# Tuning a nanobody against an HNH domain-containing protein

Target, an HNH domain-containing protein from Bacillales (possibly one domain of it): MRKNNQKYRESGGYRSWLNSNKDKIQKYHDAKLMHRTHNITDEEWKKCKEYFNNSCAYCGLHIDDHYRKIRGINKKIDLHKEHVDHSGANDITNCIPSCLNCNSQKWVFELEDWYNVSNENYTYERLNKIYKWLRKVSSC

Starting nanobody: QVQLVESGGGLVQPGRSLRLSCAASGYTSVLYPYAWYRQAPGKQRELVASIFFNGRTEYADSVKGRFTISRDNGKNTVYLQMNSLKPEDTAVYYCNVGADDYWGQGTQVTVSS

The two are predicted to dock like this:
């Protein structure tokens, strides 16, 4: 039986339960976020990175040169699973590899509004490679 | 499958104009960039003009101010207006949808006295 909210329909009892169970509520939200990231399998992600030569699709930074500074120490990290369309699918059909810097700079902008001749990393060839990948994975 | 048909080429005198058309049929062509390329004899194919999904346009330096790319989304057709043509513009012109390797037969443009 589902127990979350239906058990305590009176406002006093329900609100007390919510306050006492914030950790459980946070765990449910974290699991939903983890399930969204599971929409891309490890195999799909590996193939995605390989298509882009294990490099940022926007700037070409190779994964071996990709670091995040944590408490003053540079640690190698994976490329980000970039959502090309911020509002789009949470699976491989909307995913390319991106470095931390490009991912942060693109943020929620539309691709062609951000990735164009005003962007120092932009080339027509790189943009076309992104579109080729997205078309390839969307045709499955 | 996307099919691209170029037309509008011909023989013209220097300083004249031509308008090329690229009719696209098939799927979702308006979601990707369109581009015009050209290839002169003995040279590599070069990008001439692009029009993007958001409407932005880009041009090779050699054609800026003379050529204009445009799109009619209702007809899935992309145009290249070529003004002030020079002998150096002589080439076979191809259109391409940016994400595809599909190329038509092209349309010949010859600029000669």
């Amino acid at each position: 039986m589902r127990k979350n909210n239906q058990k305590y329909r009176e406002s006093g009892g329900y609100r007390s339960w919510l306050n006492s169970n914030k950790d459980k509520i946070q765990k449910y939200h974290d699991a939903k976020l983890m399930h969204r990231t599971h929409n891309i399998t490890d195999e799909e992600w590996k193939k995605c990175k390989e298509y882009f030569n294990n490099s940022c699709a926007y700037c070409g930074l190779h994964i071996d040169d990709h670091y995040r500074k944590i408490r003053g120490i540079n640690k190698k990290i994976d490329l980000h699973k970039e959502h090309v369309d911020h509002s789009g699918a949470n699976d491989i059909t909307n995913c390319i590899p991106s470095c931390l810097n490009c991912n942060s700079q693109k943020w929620v902008f539309e691709l062609e509004d951000w990735y164009n001749v005003s962007n120092e990393n932009y080339t027509y060839e790189r943009l076309n490679k992104i579109y080729k990948w997205l078309r390839k994975v969307s045709s499955c | 499958q996307v099919q691209l048909v170029e037309s509008g080429g011909g023989l013209v005198q220097p300083g004249r104009s031509l308008r090329l058309s690229c009719a696209a049929s098939g799927y979702t062509s308006v979601l990707y960039p369109y581009a015009w390329y050209r290839q002169a004899p003995g040279k590599q194919r070069e990008l001439v003009a692009s029009i993007f999904f958001n409407g932005r346009t880009e041009y090779a330096d050699s054609v800026k101010g003379r050529f204009t790319i445009s799109r009619d989304n209702g007809k899935n057709t992309v145009y290249l207006q070529m003004n002030s043509l020079k002998p150096e513009d002589t080439a076979v012109y191809y259109c391409n949808v940016g994400a595809d390797d599909y190329w038509g037969q092209g349309t010949q443009v010859t600029v000669s006295s």

The site ran from target E112 to R135, where helical residues, including Y124, E125, N128, Y131 and K132, lay beside loop residues such as N116, V117 and Y122. Numbering is sequential along each chain, not an antibody scheme, and every substitution was in the nanobody, whose binding loops are CDR1, CDR2 and CDR3. All structures and outcomes were computed, not measured. The starting nanobody, the first lead, could not be docked with confidence.

## 1. D100→S

D100→S ranked lower than the starting design. It replaced a CDR3 carboxylate with a small, neutral hydroxyl. Neither version had a reliable placement, so contacts could not explain the drop, and D100 stayed.

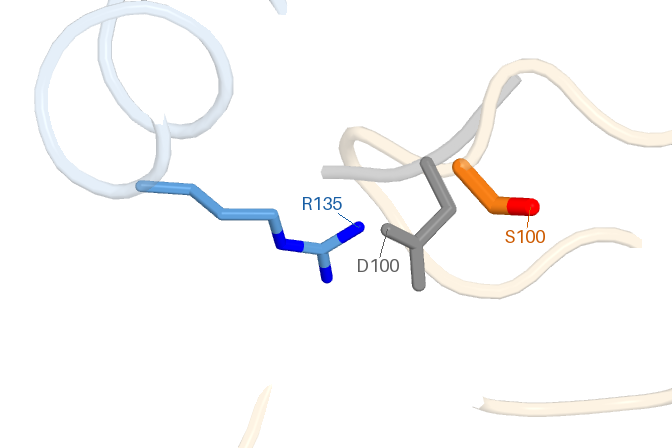
D100→S near target R135, with the old binder laid onto the new pose, the old side chain gray, the new one orange and the target blue. The close-ups each come from a single predicted structure, whose polar contacts are dashed; the text goes by what most predictions agree on, which may be fewer bonds.

## 2. G98→A

G98→A ranked higher and became the current lead. The nanobody now had a credible pose, with A98 in CDR3 just grazing target Y124, N128 and Y131. Such light contact suggested that the methyl group helped less by burying surface than by restricting the backbone, which glycine leaves unusually flexible.

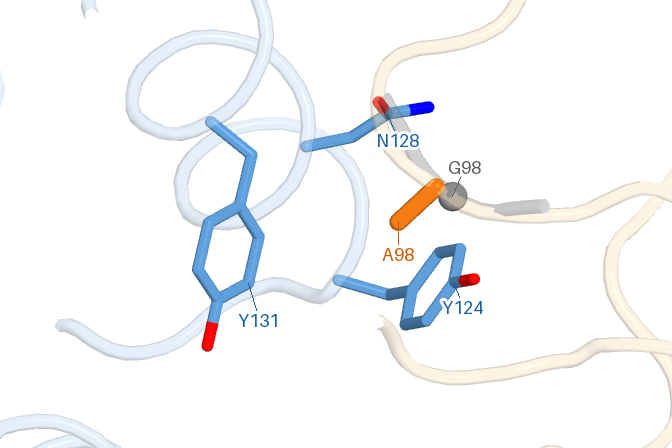
G98→A beside target Y124, N128 and Y131.

## 3. P33→L, A98→W and A99→W

With P33→L, A98→W and A99→W, the modelled interface deteriorated sharply. In the current lead, P33 of CDR1 rested on target Y124 and Y131. Binder A99, next to the lightly touching A98, lay against target Y131 and R135 and made backbone hydrogen bonds to N128 and R135. The candidate lost its dependable pose, perhaps because three larger side chains overcrowded this close approach.

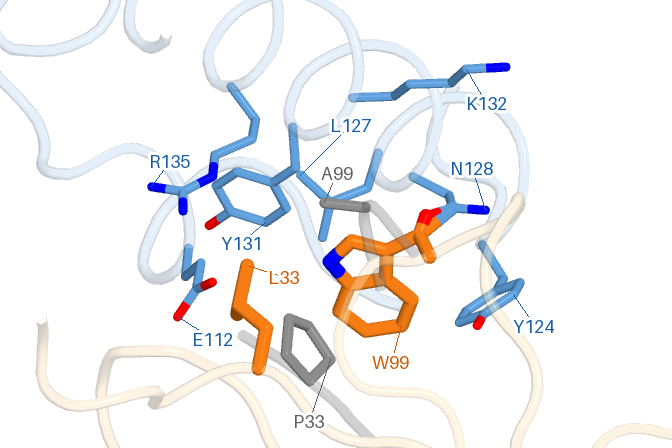
A99→W and P33→L among target residues including Y124, N128, Y131 and R135.

## 4. A35→E and D101→L

Pairing A35→E with D101→L ranked far lower. A35 of CDR1 had sat against target Y124, while D101 of CDR3 had formed a salt bridge with target K132. The new placement was uncertain. Either forcing a charge against an aromatic ring or removing an ion pair could have been responsible.

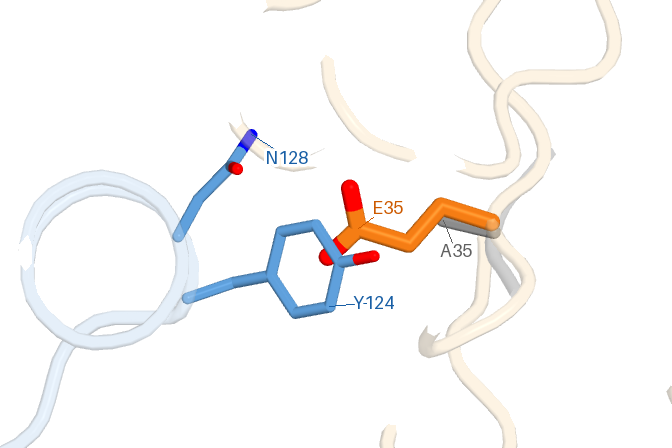
A35→E near target Y124 and N128, with the candidate laid onto the earlier pose.

## 5. E58→L

E58→L ranked far below the current lead. The CDR2 glutamate had contacted target V117 and Y122, hydrogen bonding to Y122 and to the backbone of V117. Leucine's side chain cannot make such bonds, and no trustworthy pose remained, suggesting that this target loop needed a polar partner here.

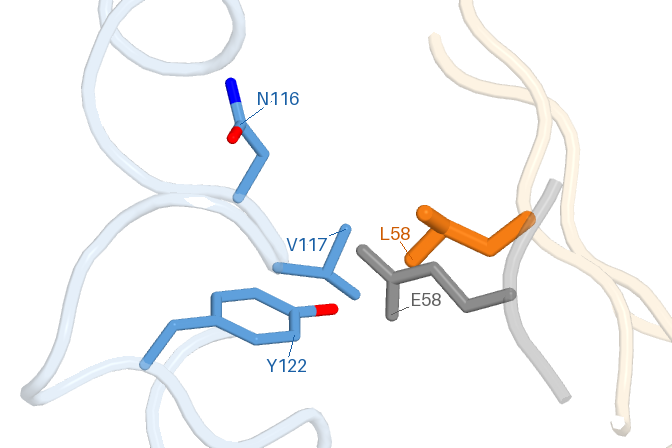
E58→L beside target N116, V117 and Y122.

## 6. R56→H

R56→H left the ranking essentially unchanged and was not kept. Both side chains at this CDR2 position touched target N116, and histidine added a hydrogen bond to it. Elsewhere, binder F52 shifted from target Y124 to N116, binder N96 gained a hydrogen bond to Y124, and binder E58 lost its contacts with target Y122. The gains and losses may have cancelled.

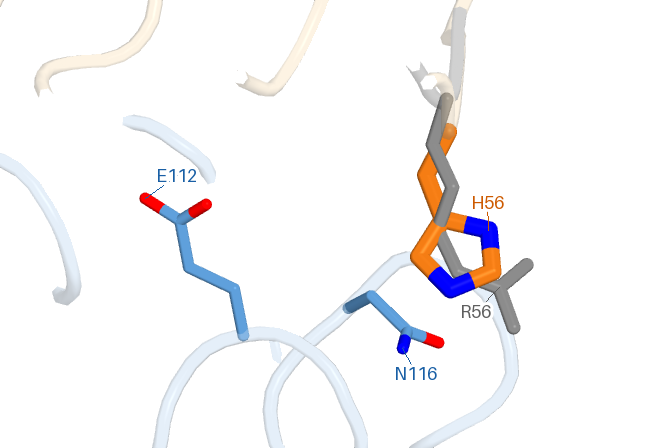
R56→H near target E112 and N116.

## 7. N54→E and D101→N

The candidate carrying N54→E and D101→N ranked far lower and could not be placed reliably. N54 of CDR2 had hydrogen bonded to target D113, so glutamate may have introduced repulsion between two acids. Meanwhile, asparagine at binder position 101 removed the charge that had paired with target K132. The two effects were not separable.

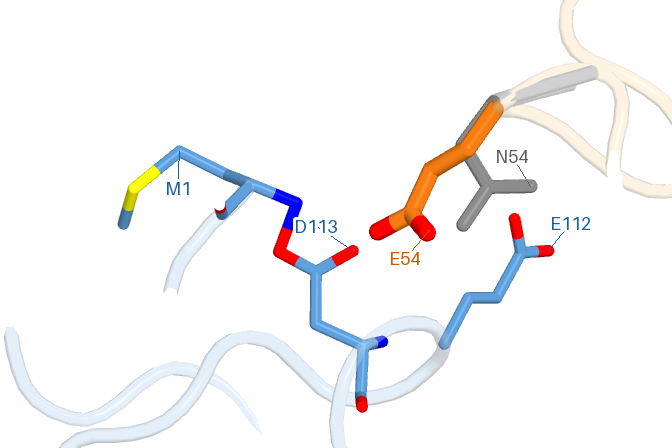
N54→E near target M1, E112 and D113, with the candidate laid onto the earlier pose.

## 8. L31→I, S50→T and D100→G

Together, L31→I, S50→T and D100→G ranked lower. Binder L31 had only brushed target E112 and Y131, S50 had rested against target Y124, and D100 had formed a salt bridge with target R135. With the new pose uncertain, the lost charge, a looser CDR3 and crowding by threonine's methyl group all remained possible causes.

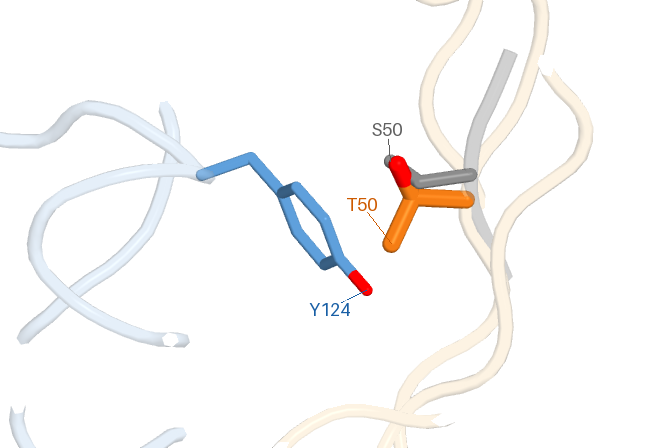
S50→T beside target Y124.

## 9. D101→Y

On its own, D101→Y made the modelled interface deteriorate severely. A bulky neutral ring replaced the acid that had paired with target K132, and the pose became unreliable. All three candidates that removed D101 had now fallen steeply, consistent with a need for negative charge opposite that lysine.

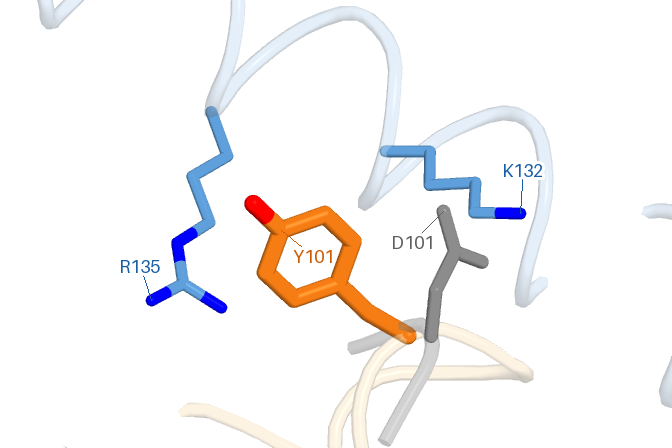
D101→Y near target K132 and R135, with the candidate laid onto the earlier pose.

## 10. R56→L

R56→L improved the modelled interface and joined A98 in the current lead. Arginine had contacted target N116, whereas leucine also reached V117, a suitably nonpolar partner. Binder Y37 and N96 gained hydrogen bonds to target E125 and Y124, respectively, and binder F52 moved from Y124 to N116. The hydrogen bonds from binder N54 to target D113 and from binder E58 to target Y122 disappeared.

Histidine had produced several of these shifts without ranking higher, so the V117 contact or the E125 bond may have made the difference.

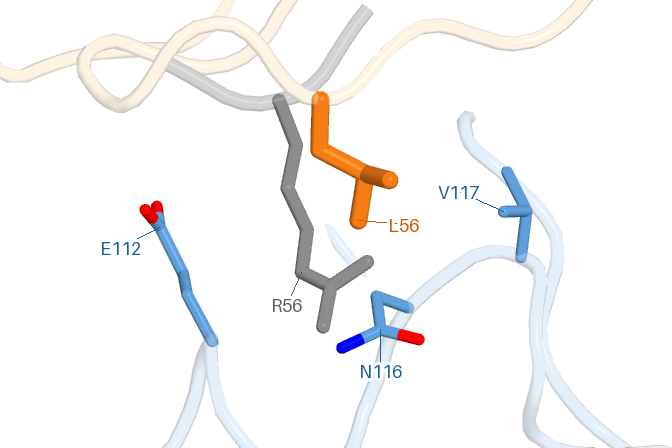
R56→L near target E112, N116 and V117.

## 11. Y34→V, L56→T and N96→W

Combining Y34→V, L56→T and N96→W ranked far lower, leaving no convincing pose. Binder Y34 had only skimmed target Y124, but N96 of CDR3 had hydrogen bonded to it, and L56 had lain against target N116 and V117. Tryptophan may have been too large beside Y124, although the other substitutions could also have contributed.

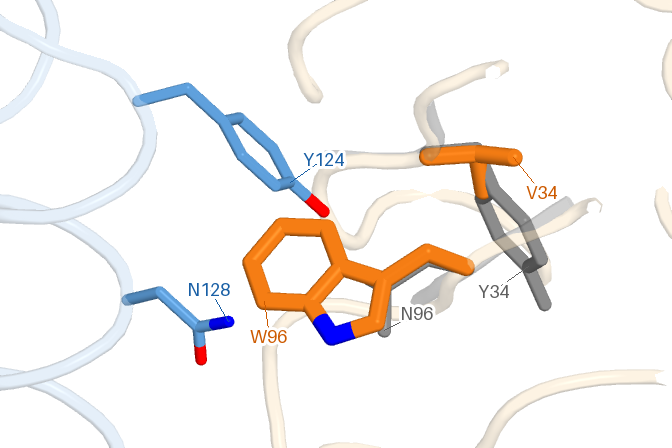
N96→W and Y34→V near target Y124 and N128, with the candidate laid onto the earlier pose.

## 12. L31→R and Y34→K

L31→R with Y34→K ranked higher, and both CDR1 substitutions entered the current lead. L31 had grazed target E112, while R31 made no consistent contact. K34, like the tyrosine before it, only skimmed target Y124. The pair added positive charge at the interface's edge, but the contacts did not explain the gain.

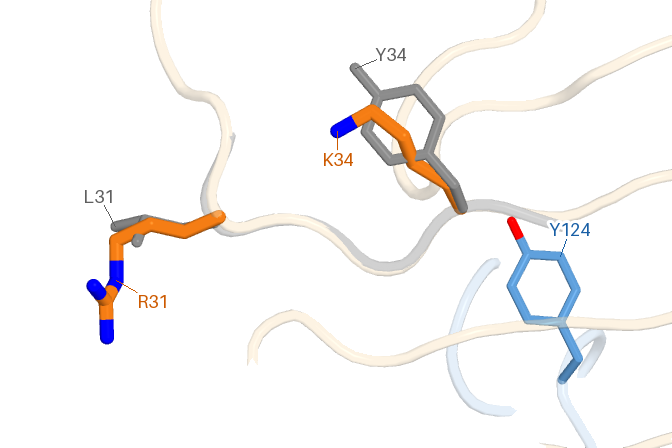
L31→R and Y34→K with target Y124.

## 13. T57→M and N96→W

The modelled interface deteriorated greatly with T57→M and N96→W. T57 of CDR2 had made marginal contact with target V117, whereas binder N96 had both pressed against and hydrogen bonded to target Y124. A second loss of reliable docking with W96 strengthened the suspicion of crowding, though neither candidate isolated it.

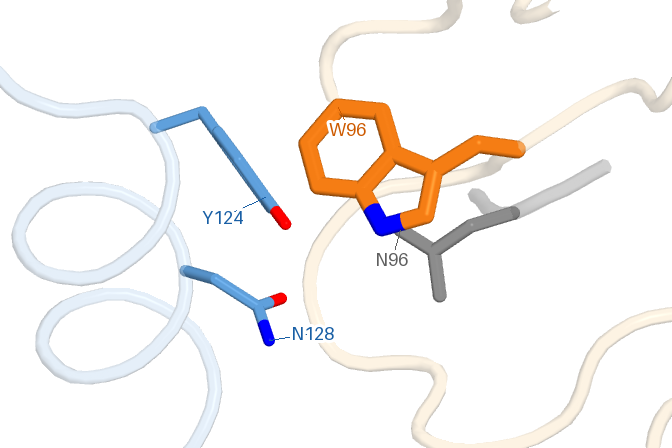
N96→W beside target Y124 and N128.

## 14. D100→Y

D100→Y ranked about level with the current lead and was not adopted. The salt bridge to target R135 gave way to tyrosine packing against that arginine, and binder D101 lost some packing with target K132. Aromatic rings can lie favorably against arginine, which may explain why tyrosine was tolerated while earlier candidates with serine or glycine here fell.

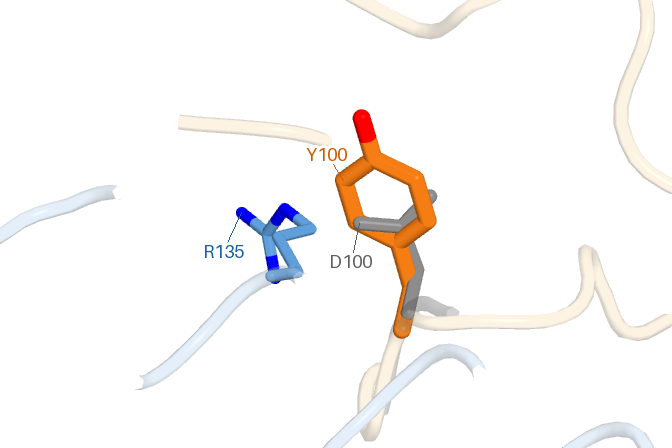
D100→Y beside target R135.

## 15. N96→F

N96→F ranked lower. Phenylalanine still touched target Y124 but could not hydrogen bond to it. Binder A35 and Y37 also lost contact with Y124, and Y37 lost its bond to target E125. New contacts from binder Y32, P33 and F53 to target R135, Y124 and E112, respectively, apparently did not compensate. As with tryptophan, a ring seemed less suitable here than a small amide.

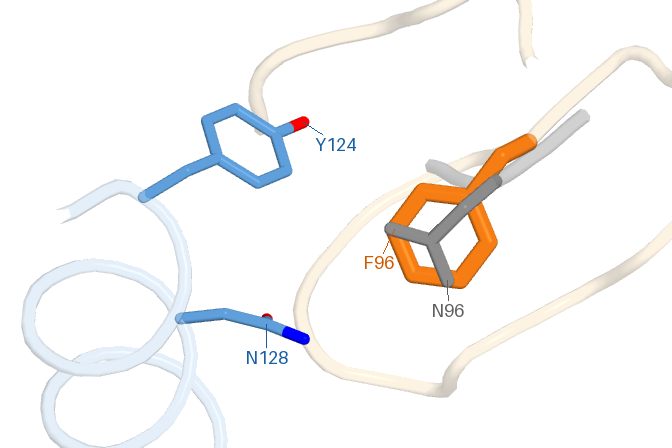
N96→F beside target Y124 and N128.

## 16. T28→V, L56→I and D100→Y

With T28→V, L56→I and D100→Y, the modelled interface improved, and all three were kept. Position 28 in CDR1 made no lasting target contact before or after. I56 retained contact with target N116 but not V117, and Y100 again traded a salt bridge for packing on target R135. D100→Y alone had been neutral, so the gain presumably involved the other substitutions or the combination, but the contacts did not reveal how.

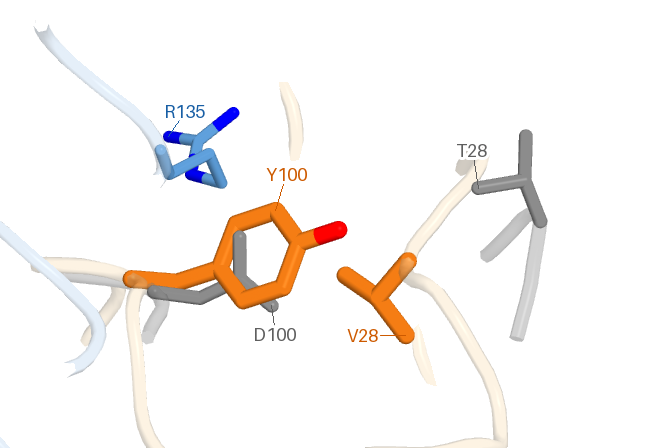
D100→Y and T28→V with target R135.

## The final design and what the target favored

Candidate 16 was the best overall, ranking far above the start with a confidently predicted interface. It carried T28→V, L31→R, Y34→K, R56→I, G98→A and D100→Y.

Final nanobody: QVQLVESGGGLVQPGRSLRLSCAASGYVSVRYPKAWYRQAPGKQRELVASIFFNGITEYADSVKGRFTISRDNGKNTVYLQMNSLKPEDTAVYYCNVAAYDYWGQGTQVTVSS

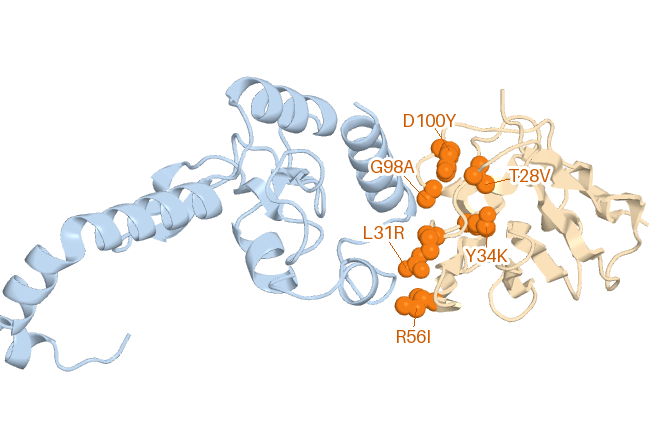
The final complex, with the target pale blue, the binder pale orange and side chains that differ from the start as orange spheres.

The predictions favored a close fit around two target tyrosines. Y124 was surrounded by the binder's compact A35, S50 and N96 and its framework residues Y37 and L47, with hydrogen bonds from N96 and the A98 backbone. Target Y131 met binder Y32, P33 and A99. Alanine suited position 98 better than glycine, and neighboring A99 made backbone hydrogen bonds to target N128 and R135.

Around this core, the models preferred aspartate at binder 101 opposite target K132, and aspartate or tyrosine at 100 against R135, while binder Y37 bonded to target E125. Along the target loop, they favored aromatic packing from binder F52, leucine or isoleucine at 56, and glutamate at 58.

The predictions argued against replacing binder D101, making position 58 nonpolar or putting a ring at 96. Less certainly, because those substitutions came in groups, they disfavored bulk at 33, 98 and 99 and acids at 35 and 54.